Antibody variants against a MaoC-like domain-containing protein

The target is a MaoC-like domain-containing protein from the Parcubacteria group, with the sequence: MNAKELSFDEIKVGDNASFYRVFMEDEVMKFAELSGDMNPLHTDISYAEGTQFKQRLVHGMLLGSLCSRFVGMCIPGKRCLYLSQNLSFKNPVFIGDEIEVVGTVIFKSEATKILTINIVMKKGKDVVVLGEAKVQVI

The starting binder is an antibody Fv with the sequence: VH: QVQLVQSGAEVKKPGASVKVSCKAFGYFPIDALLHWVRQAPGQGLEWVGWIELEYGKTNYAQKFQGRVTMTRDTSISTAYMELSRLRSDDTAVYYCARLRYSEKQQAIWGQGTMVTVSS VL: DIQMTQSPSSVSASVGDRVTIACRASESINNYLNWYQQRPGKAPQLLIYAADDLESGVPSRFSGSGSGTDFTLTINSLQPEDFATYYCQQWNSAPRTFGGGTKLEIK

This is the structural model for those sequences.
């Protein structure tokens, strides 16, 4: 609910946090409208049923937004300036899937106060997103 | 260790409503789904729906749409399932449960709440 | 909705027997299937996560296998505490659906 507030010195390499998220149809549709990505793979049941996936997919970038939740709410939380984010989309995520997000601090730069955070998202045993965030603690 | 403790048995007349509570003791993950599953006497398990505890989003089985409402009060670590316009075939044990769909989750079931609907 | 069909609906067996319970999905659910044990008068308990992953504290005589549409729960060397009802449950998509159950009775 409330953002954590961690100082740079409180944060250690190896520190981690996790949370779960499910995106339902209404949230996918809101993201489609907000982003302009109205591709029928995300928005049209009949179209998606005709693909190899058989179901509508959650947008990769909507999953990527969970990295923003991790850094802005968990580590470092409130005292965060978000600098960069890399993402790899490994497996599809469907509407109604429960996704586990785990972020781990893998590096701290003392000179710049920048953290490198590894983020892994899973459905069950399957990795669906790999990410790396760089954030400055302010 | 999380435990889910449900409210006591209820006897209701057809047409009434029932509200079952499910209180979590121990760590209560606000970002978890809480499922409701029922079991009529001598019958199998039937999924009623879920509530996502952090934001209160819900998903109900089609059979219960319009009759079920799931809510939560995170300040007291309690979730509720209310079923309205009760019929005799709603007689069942109602379970709240945290189901396991990831490697880190732990499955936890409440003890069940018997709801009997009879005239 | 994905339909889950369990067979048999009941089975009689003796202590020491090997028992196999089948679960079939109406469409592919990959490995997104759990198995539960329910003893009389008790809430269900998870036995197998994701088709074949044994839950912590569950005896090794239980095993799960399968993927796609056909899944099997196997109990080797049946023990007295194993007489219960067993359910499969898919979590590939909403709504979550259960099999009809298999009651395992002492012969």
């Amino acid at each position: 609910m409330n953002a954590k507030e961690l100082s740079f010195d409180e944060i250690k390499v190896g520190d981690n946090a996790s949370f779960y998220r499910v995106f339902m149809e209404d949230e996918v549709m809101k993201f489609a409208e907000l982003s302009g990505d109205m591709n029928p793979l995300h928005t049209d049941i009949s179209y998606a049923e005709g693909t190899q996936f058989k179901q509508r997919l959650v947008h990769g970038m909507l999953l990527g937004s969970l990295c923003s939740r991790f850094v802005g709410m968990c580590i470092p939380g409130k005292r965060c300036l978000y600098l960069s984010q890399n993402l790899s989309f490994k497996n599809p995520v469907f509407i109604g899937d429960e996704i586990e997000v785990v972020g781990t601090v893998i590096f701290k730069s003392e000179a710049t106060k920048i953290l490198t955070i590894n983020i892994v998202m899973k459905k069950g045993k399957d990795v669906v997103v790999l990410g790396e965030a760089k954030v400055q603690v302010i | 260790q999380v435990q889910l403790v449900q409210s006591g048995a209820e006897v209701k007349k057809p047409g009434a409503s029932v509200k079952v509570s499910c209180k979590a003791f121990g760590y209560f993950p606000i970002d978890a789904l809480l499922h409701w599953v029922r079991q009529a006497p001598g019958q199998g398990l039937e999924w009623v729906g879920w509530i996502e505890l952090e934001y209160g989003k819900t998903n109900y089985a089609q059979k219960f749409q319009g009759r079920v409402t799931m809510t939560r009060d995170t300040s007291i670590s309690t979730a509720y399932m209310e079923l309205s316009r009760l019929r005799s075939d709603d007689t069942a044990v109602y379970y709240c449960a945290r189901l396991r769909y990831s490697e880190k989750q732990q499955a936890i079931w409440g003890q069940g709440t018997m709801v009997t609907v009879s005239s | 909705d994905i339909q889950m069909t369990q067979s048999p609906s009941s089975v009689s067996a003796s202590v020491g027997d090997r028992v196999t319970i089948a679960c079939r999905a109406s469409e592919s659910i990959n490995n997104y299937l759990n198995w539960y044990q329910q003893r009389p008068g008790k809430a269900p308990q998870l036995l197998i996560y994701a088709a074949d992953d044994l839950e912590s504290g569950v005896p090794s005589r239980f095993s799960g296998s399968g993927s796609g549409t056909d899944f099997t729960l196997t109990i080797n060397s049946l023990q007295p505490e194993d007489f219960a009802t067993y359910y499969c449950q898919q979590w590939n998509s909403a709504p979550r659906t259960f099999g009809g159950g298999t009651k395992l009775e002492i012969k």

Residues are numbered sequentially along each chain, without an antibody numbering scheme. Binder residues carry the prefix VH or VL, and unprefixed residues belong to the target. The site consists mostly of strands and adjoining loops. It includes a largely nonpolar stretch (F19, Y20, V22, M24), acidic residues (E98, E100, D126) and basic ones (R21, R69, K123, K125). All structures, and all judgments of whether a mutation strengthens, weakens or preserves binding, are computed rather than measured. Each round mutates the best design so far, termed the parent sequence.

Round 1 tests VH E54Q in CDR-H2, where the glutamate forms a salt bridge with R69. The mutation yields a binder predicted to grip the target about as firmly as the parent sequence, which is retained. The glutamine hydrogen-bonds to R69 and rests against M1, suggesting that a neutral polar group can stand in for the charge.

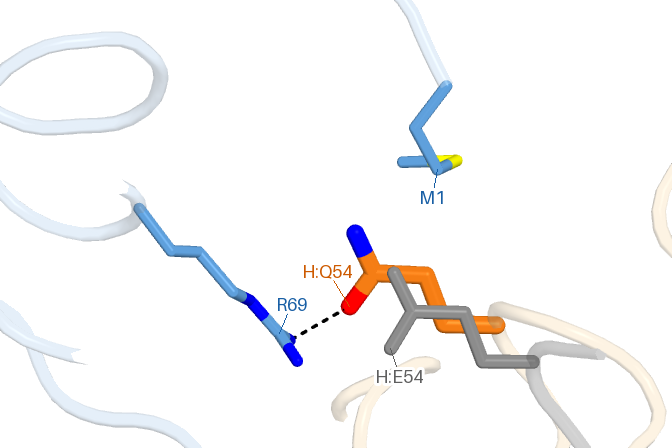
VH E54Q is shown with the old side chain in gray, the new one in orange, and target residues M1 and R69 in blue. The close-ups each come from a single predicted structure, whose polar contacts are dashed; the text counts only contacts that most of the models share.

Round 2 makes VH K104R in CDR-H3, where the lysine lies against E100. When this mutation is introduced, predicted binding improves, and the variant becomes the parent sequence. The arginine forms a salt bridge with E100 and also reaches V102. Its broad guanidinium group probably covers this strand surface better than the lysine amine does.

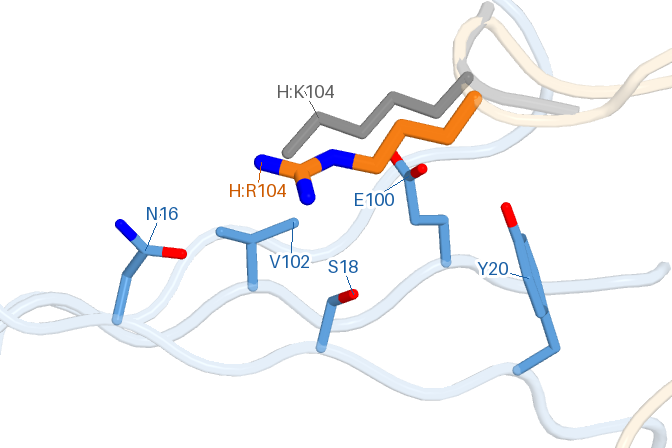
VH K104R is shown with target residues N16, S18, Y20, E100 and V102.

In round 3, VH K57S removes a CDR-H2 lysine that pairs with E27 but sits near the positive charge of R21. Incorporating it is expected to boost affinity, and it is carried forward. The serine only grazes M24 and E27, while VH W50 gains contact with G96 and VH Y55 hydrogen-bonds to R69. Relief of repulsion or better seating of these neighbors may be responsible.

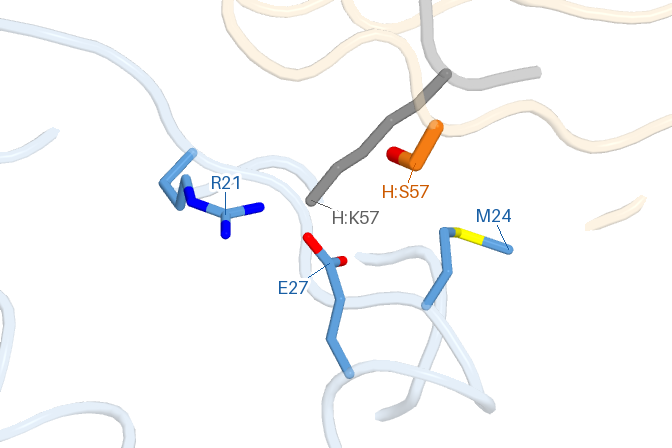
VH K57S is shown with target residues R21, M24 and E27.

Round 4 examines VL Y32F in CDR-L1, where the tyrosine leans on K123 and hydrogen-bonds to D126. Following the mutation, the modelled complex is less stable, so the tyrosine stays. Phenylalanine preserves the K123 contact but cannot bond to D126. The missing hydroxyl is the likely cost, despite a new contact between VH E52 and V22.

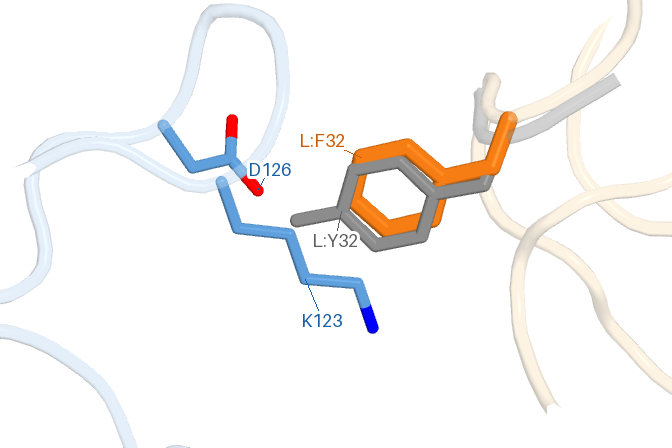
VL Y32F is shown with target residues K123 and D126.

Round 5 applies the reversion VH R104K to the arginine that touches V102 and forms a salt bridge with E100. The resulting binder is predicted to hold the target less firmly and is set aside. The lysine merely brushes Y20, E100 and V102, which supports the interpretation of round 2.

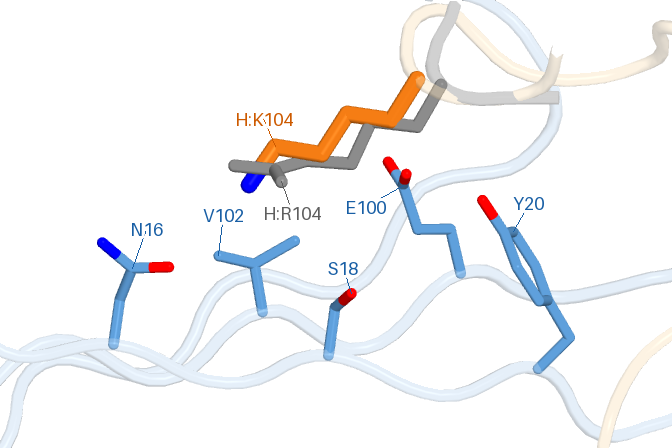
VH R104K is shown with target residues N16, S18, Y20, E100 and V102.

In round 6, VH Y55F alters a CDR-H2 tyrosine that lies against R21 and hydrogen-bonds to R69. With this mutation in place, computed binding improves, giving a new parent sequence. The ring stays on R21 without the bond to R69, while VH E52 gains contact with V22 and VH E54 loses contact with M1. This hydroxyl may cost more to desolvate than its hydrogen bond repays.

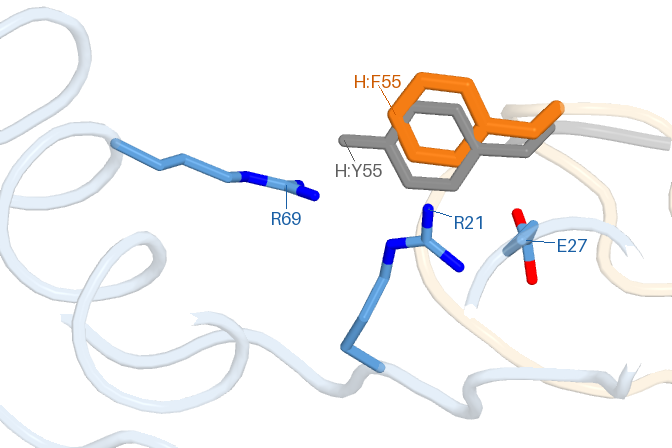
VH Y55F is shown with target residues R21, E27 and R69.

Round 7 tests VH S57K, restoring lysine where the serine scarcely meets M24 and E27. Incorporating it is predicted to reduce affinity, and the serine is kept. The lysine forms a salt bridge with D26 and touches E27, and VH D31 gains contact with Y20, but VH W50 leaves G96. That tryptophan contact accompanies serine in both directions of the exchange, so a small residue here may help the loop settle.

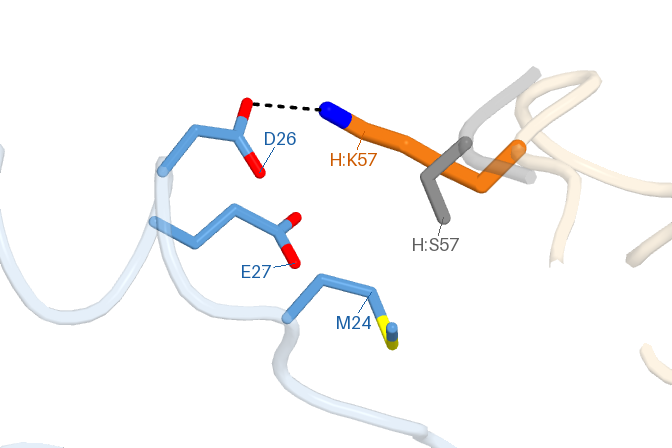
VH S57K is shown with target residues M24, D26 and E27.

Round 8 makes VH R104F, replacing an arginine that now lies across S18, E100 and V102. Afterward, the complex is computed to be far less stable, and the mutation is discarded. Phenylalanine contacts only E100. Although contacts appear elsewhere, VH S102 loses E100, VH E103 loses K125 and VH E52 loses V22. A rigid, nonpolar ring probably suits this acidic spot poorly and disturbs the adjoining part of CDR-H3.

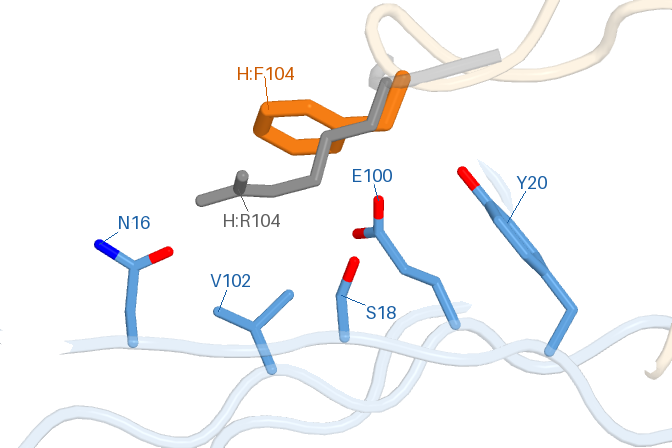
VH R104F is shown with target residues N16, S18, Y20, E100 and V102.

Round 9 introduces VL N92D in CDR-L3, at a residue whose backbone hydrogen-bonds to K123. This yields a binder expected to grip about as firmly as the parent sequence, which is retained. Aspartate keeps the backbone bond and adds a salt bridge with K123, whose benefit may be offset by desolvation of the charges.

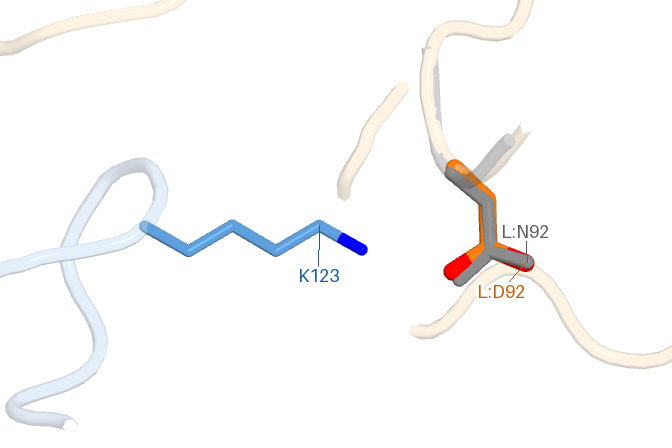
VL N92D is shown with target residue K123.

In round 10, VH Q105L replaces a CDR-H3 glutamine that rests on Y20 and hydrogen-bonds to E98. When leucine is introduced, predicted binding is essentially unchanged, and the glutamine stays. Leucine also rests on Y20 and bonds to it through the backbone, while VH S102 takes over the bond to E98. These gains may balance the losses, which include the VH L33 contact with E98 and the VL D52 salt bridge with K125.

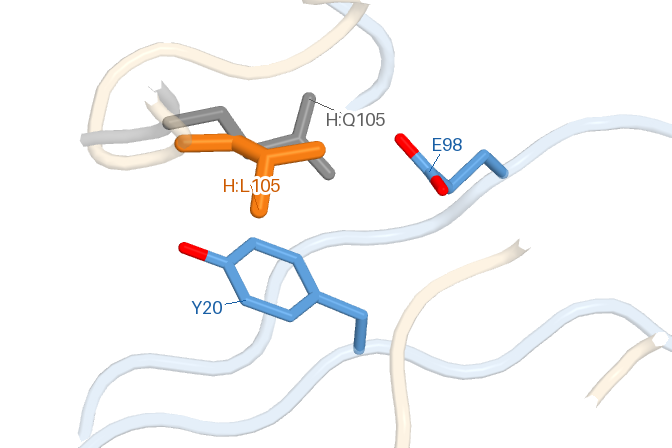
VH Q105L is shown with target residues Y20 and E98.

Round 11 tests VL N92Q, again at the asparagine whose backbone bonds to K123. Incorporating it is not expected to alter affinity appreciably, and it is not adopted. The backbone bond persists, though VH E52 loses contact with V22. Asparagine, aspartate and glutamine probably perform alike because the main chain supplies the interaction.

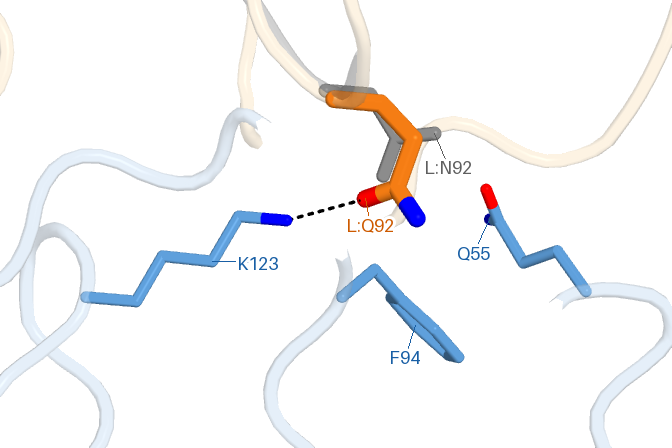
VL N92Q is shown with target residues Q55, F94 and K123.

Round 12 makes VL Y49F at a framework tyrosine that only skims G124 and K125. Following the mutation, the modelled complex is about equally stable, and the parent sequence stands. Phenylalanine settles against K125, VH D31 meets Y20, and the backbones of VH Y101 and G124 form a hydrogen bond. These contacts bring no evident advantage, and the hydroxyl appears dispensable.

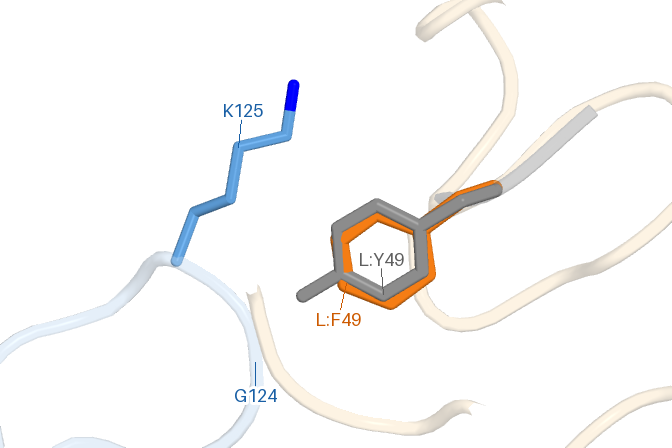
VL Y49F is shown with target residues G124 and K125.

In round 13, VH E54D shortens the acidic side chain paired with R69. The resulting binder is predicted to hold the target about as firmly, so the glutamate remains. Aspartate keeps the salt bridge and touches M1, while VH E52 engages R21 and the V22 backbone, and VH F55 reaches R69. Together with round 1, this suggests that R69 accepts several polar partners.

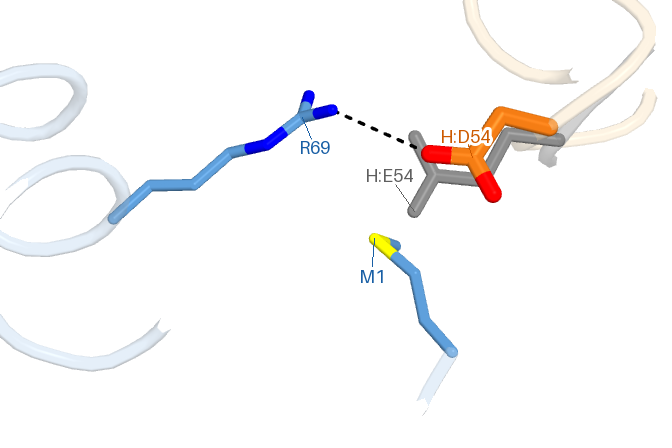
VH E54D is shown with target residues M1 and R69.

Round 14 examines VH Y101H in CDR-H3, where the tyrosine makes only marginal contact with E98 and G124. When histidine is introduced, computed binding improves, and the mutation is kept. Its own contacts are just as marginal. Elsewhere, VH D31 gains a salt bridge with R69 and VH E103 meets G124, while VL D52 loses its salt bridge with K125. The local contacts do not explain the gain, which may be indirect.

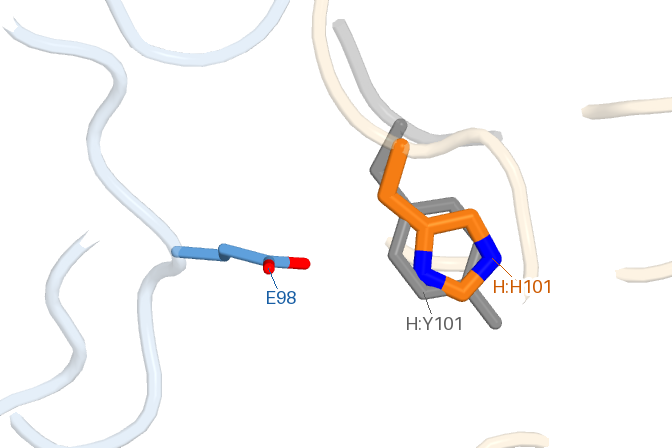
VH Y101H is shown with target residue E98.

The best design of the series combines VH Y55F, VH K57S, VH Y101H and VH K104R. It ranks far above the start in predicted binding, and its interface is modelled with confidence.

Its sequence is: VH: QVQLVQSGAEVKKPGASVKVSCKAFGYFPIDALLHWVRQAPGQGLEWVGWIELEFGSTNYAQKFQGRVTMTRDTSISTAYMELSRLRSDDTAVYYCARLRHSERQQAIWGQGTMVTVSS VL: DIQMTQSPSSVSASVGDRVTIACRASESINNYLNWYQQRPGKAPQLLIYAADDLESGVPSRFSGSGSGTDFTLTINSLQPEDFATYYCQQWNSAPRTFGGGTKLEIK

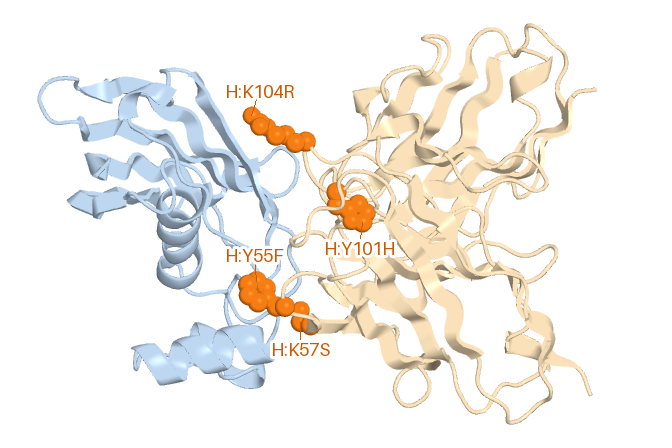
The final complex is shown with the target in pale blue, the binder in pale orange, and the side chains that differ from the start as orange spheres.

The predictions favor a binder that covers V22 and M24 with nonpolar side chains such as VH L33 and VH W50, and that meets R69 and K125 with acidic ones such as VH D31 and VL D53, although these positions are not varied here. Among the tested positions, they favor arginine at VH 104 over E100 and V102, and tyrosine at VL 32 to bond with D126. They also prefer phenylalanine at VH 55 against R21, a small serine at VH 57, and histidine over tyrosine at VH 101. VH 54, VH 105, VL 49 and VL 92 tolerate the alternatives tried without gaining from them. The predicted liabilities are lysine at VH 57, loss of the VL Y32 hydroxyl, and lysine or, above all, phenylalanine at VH 104.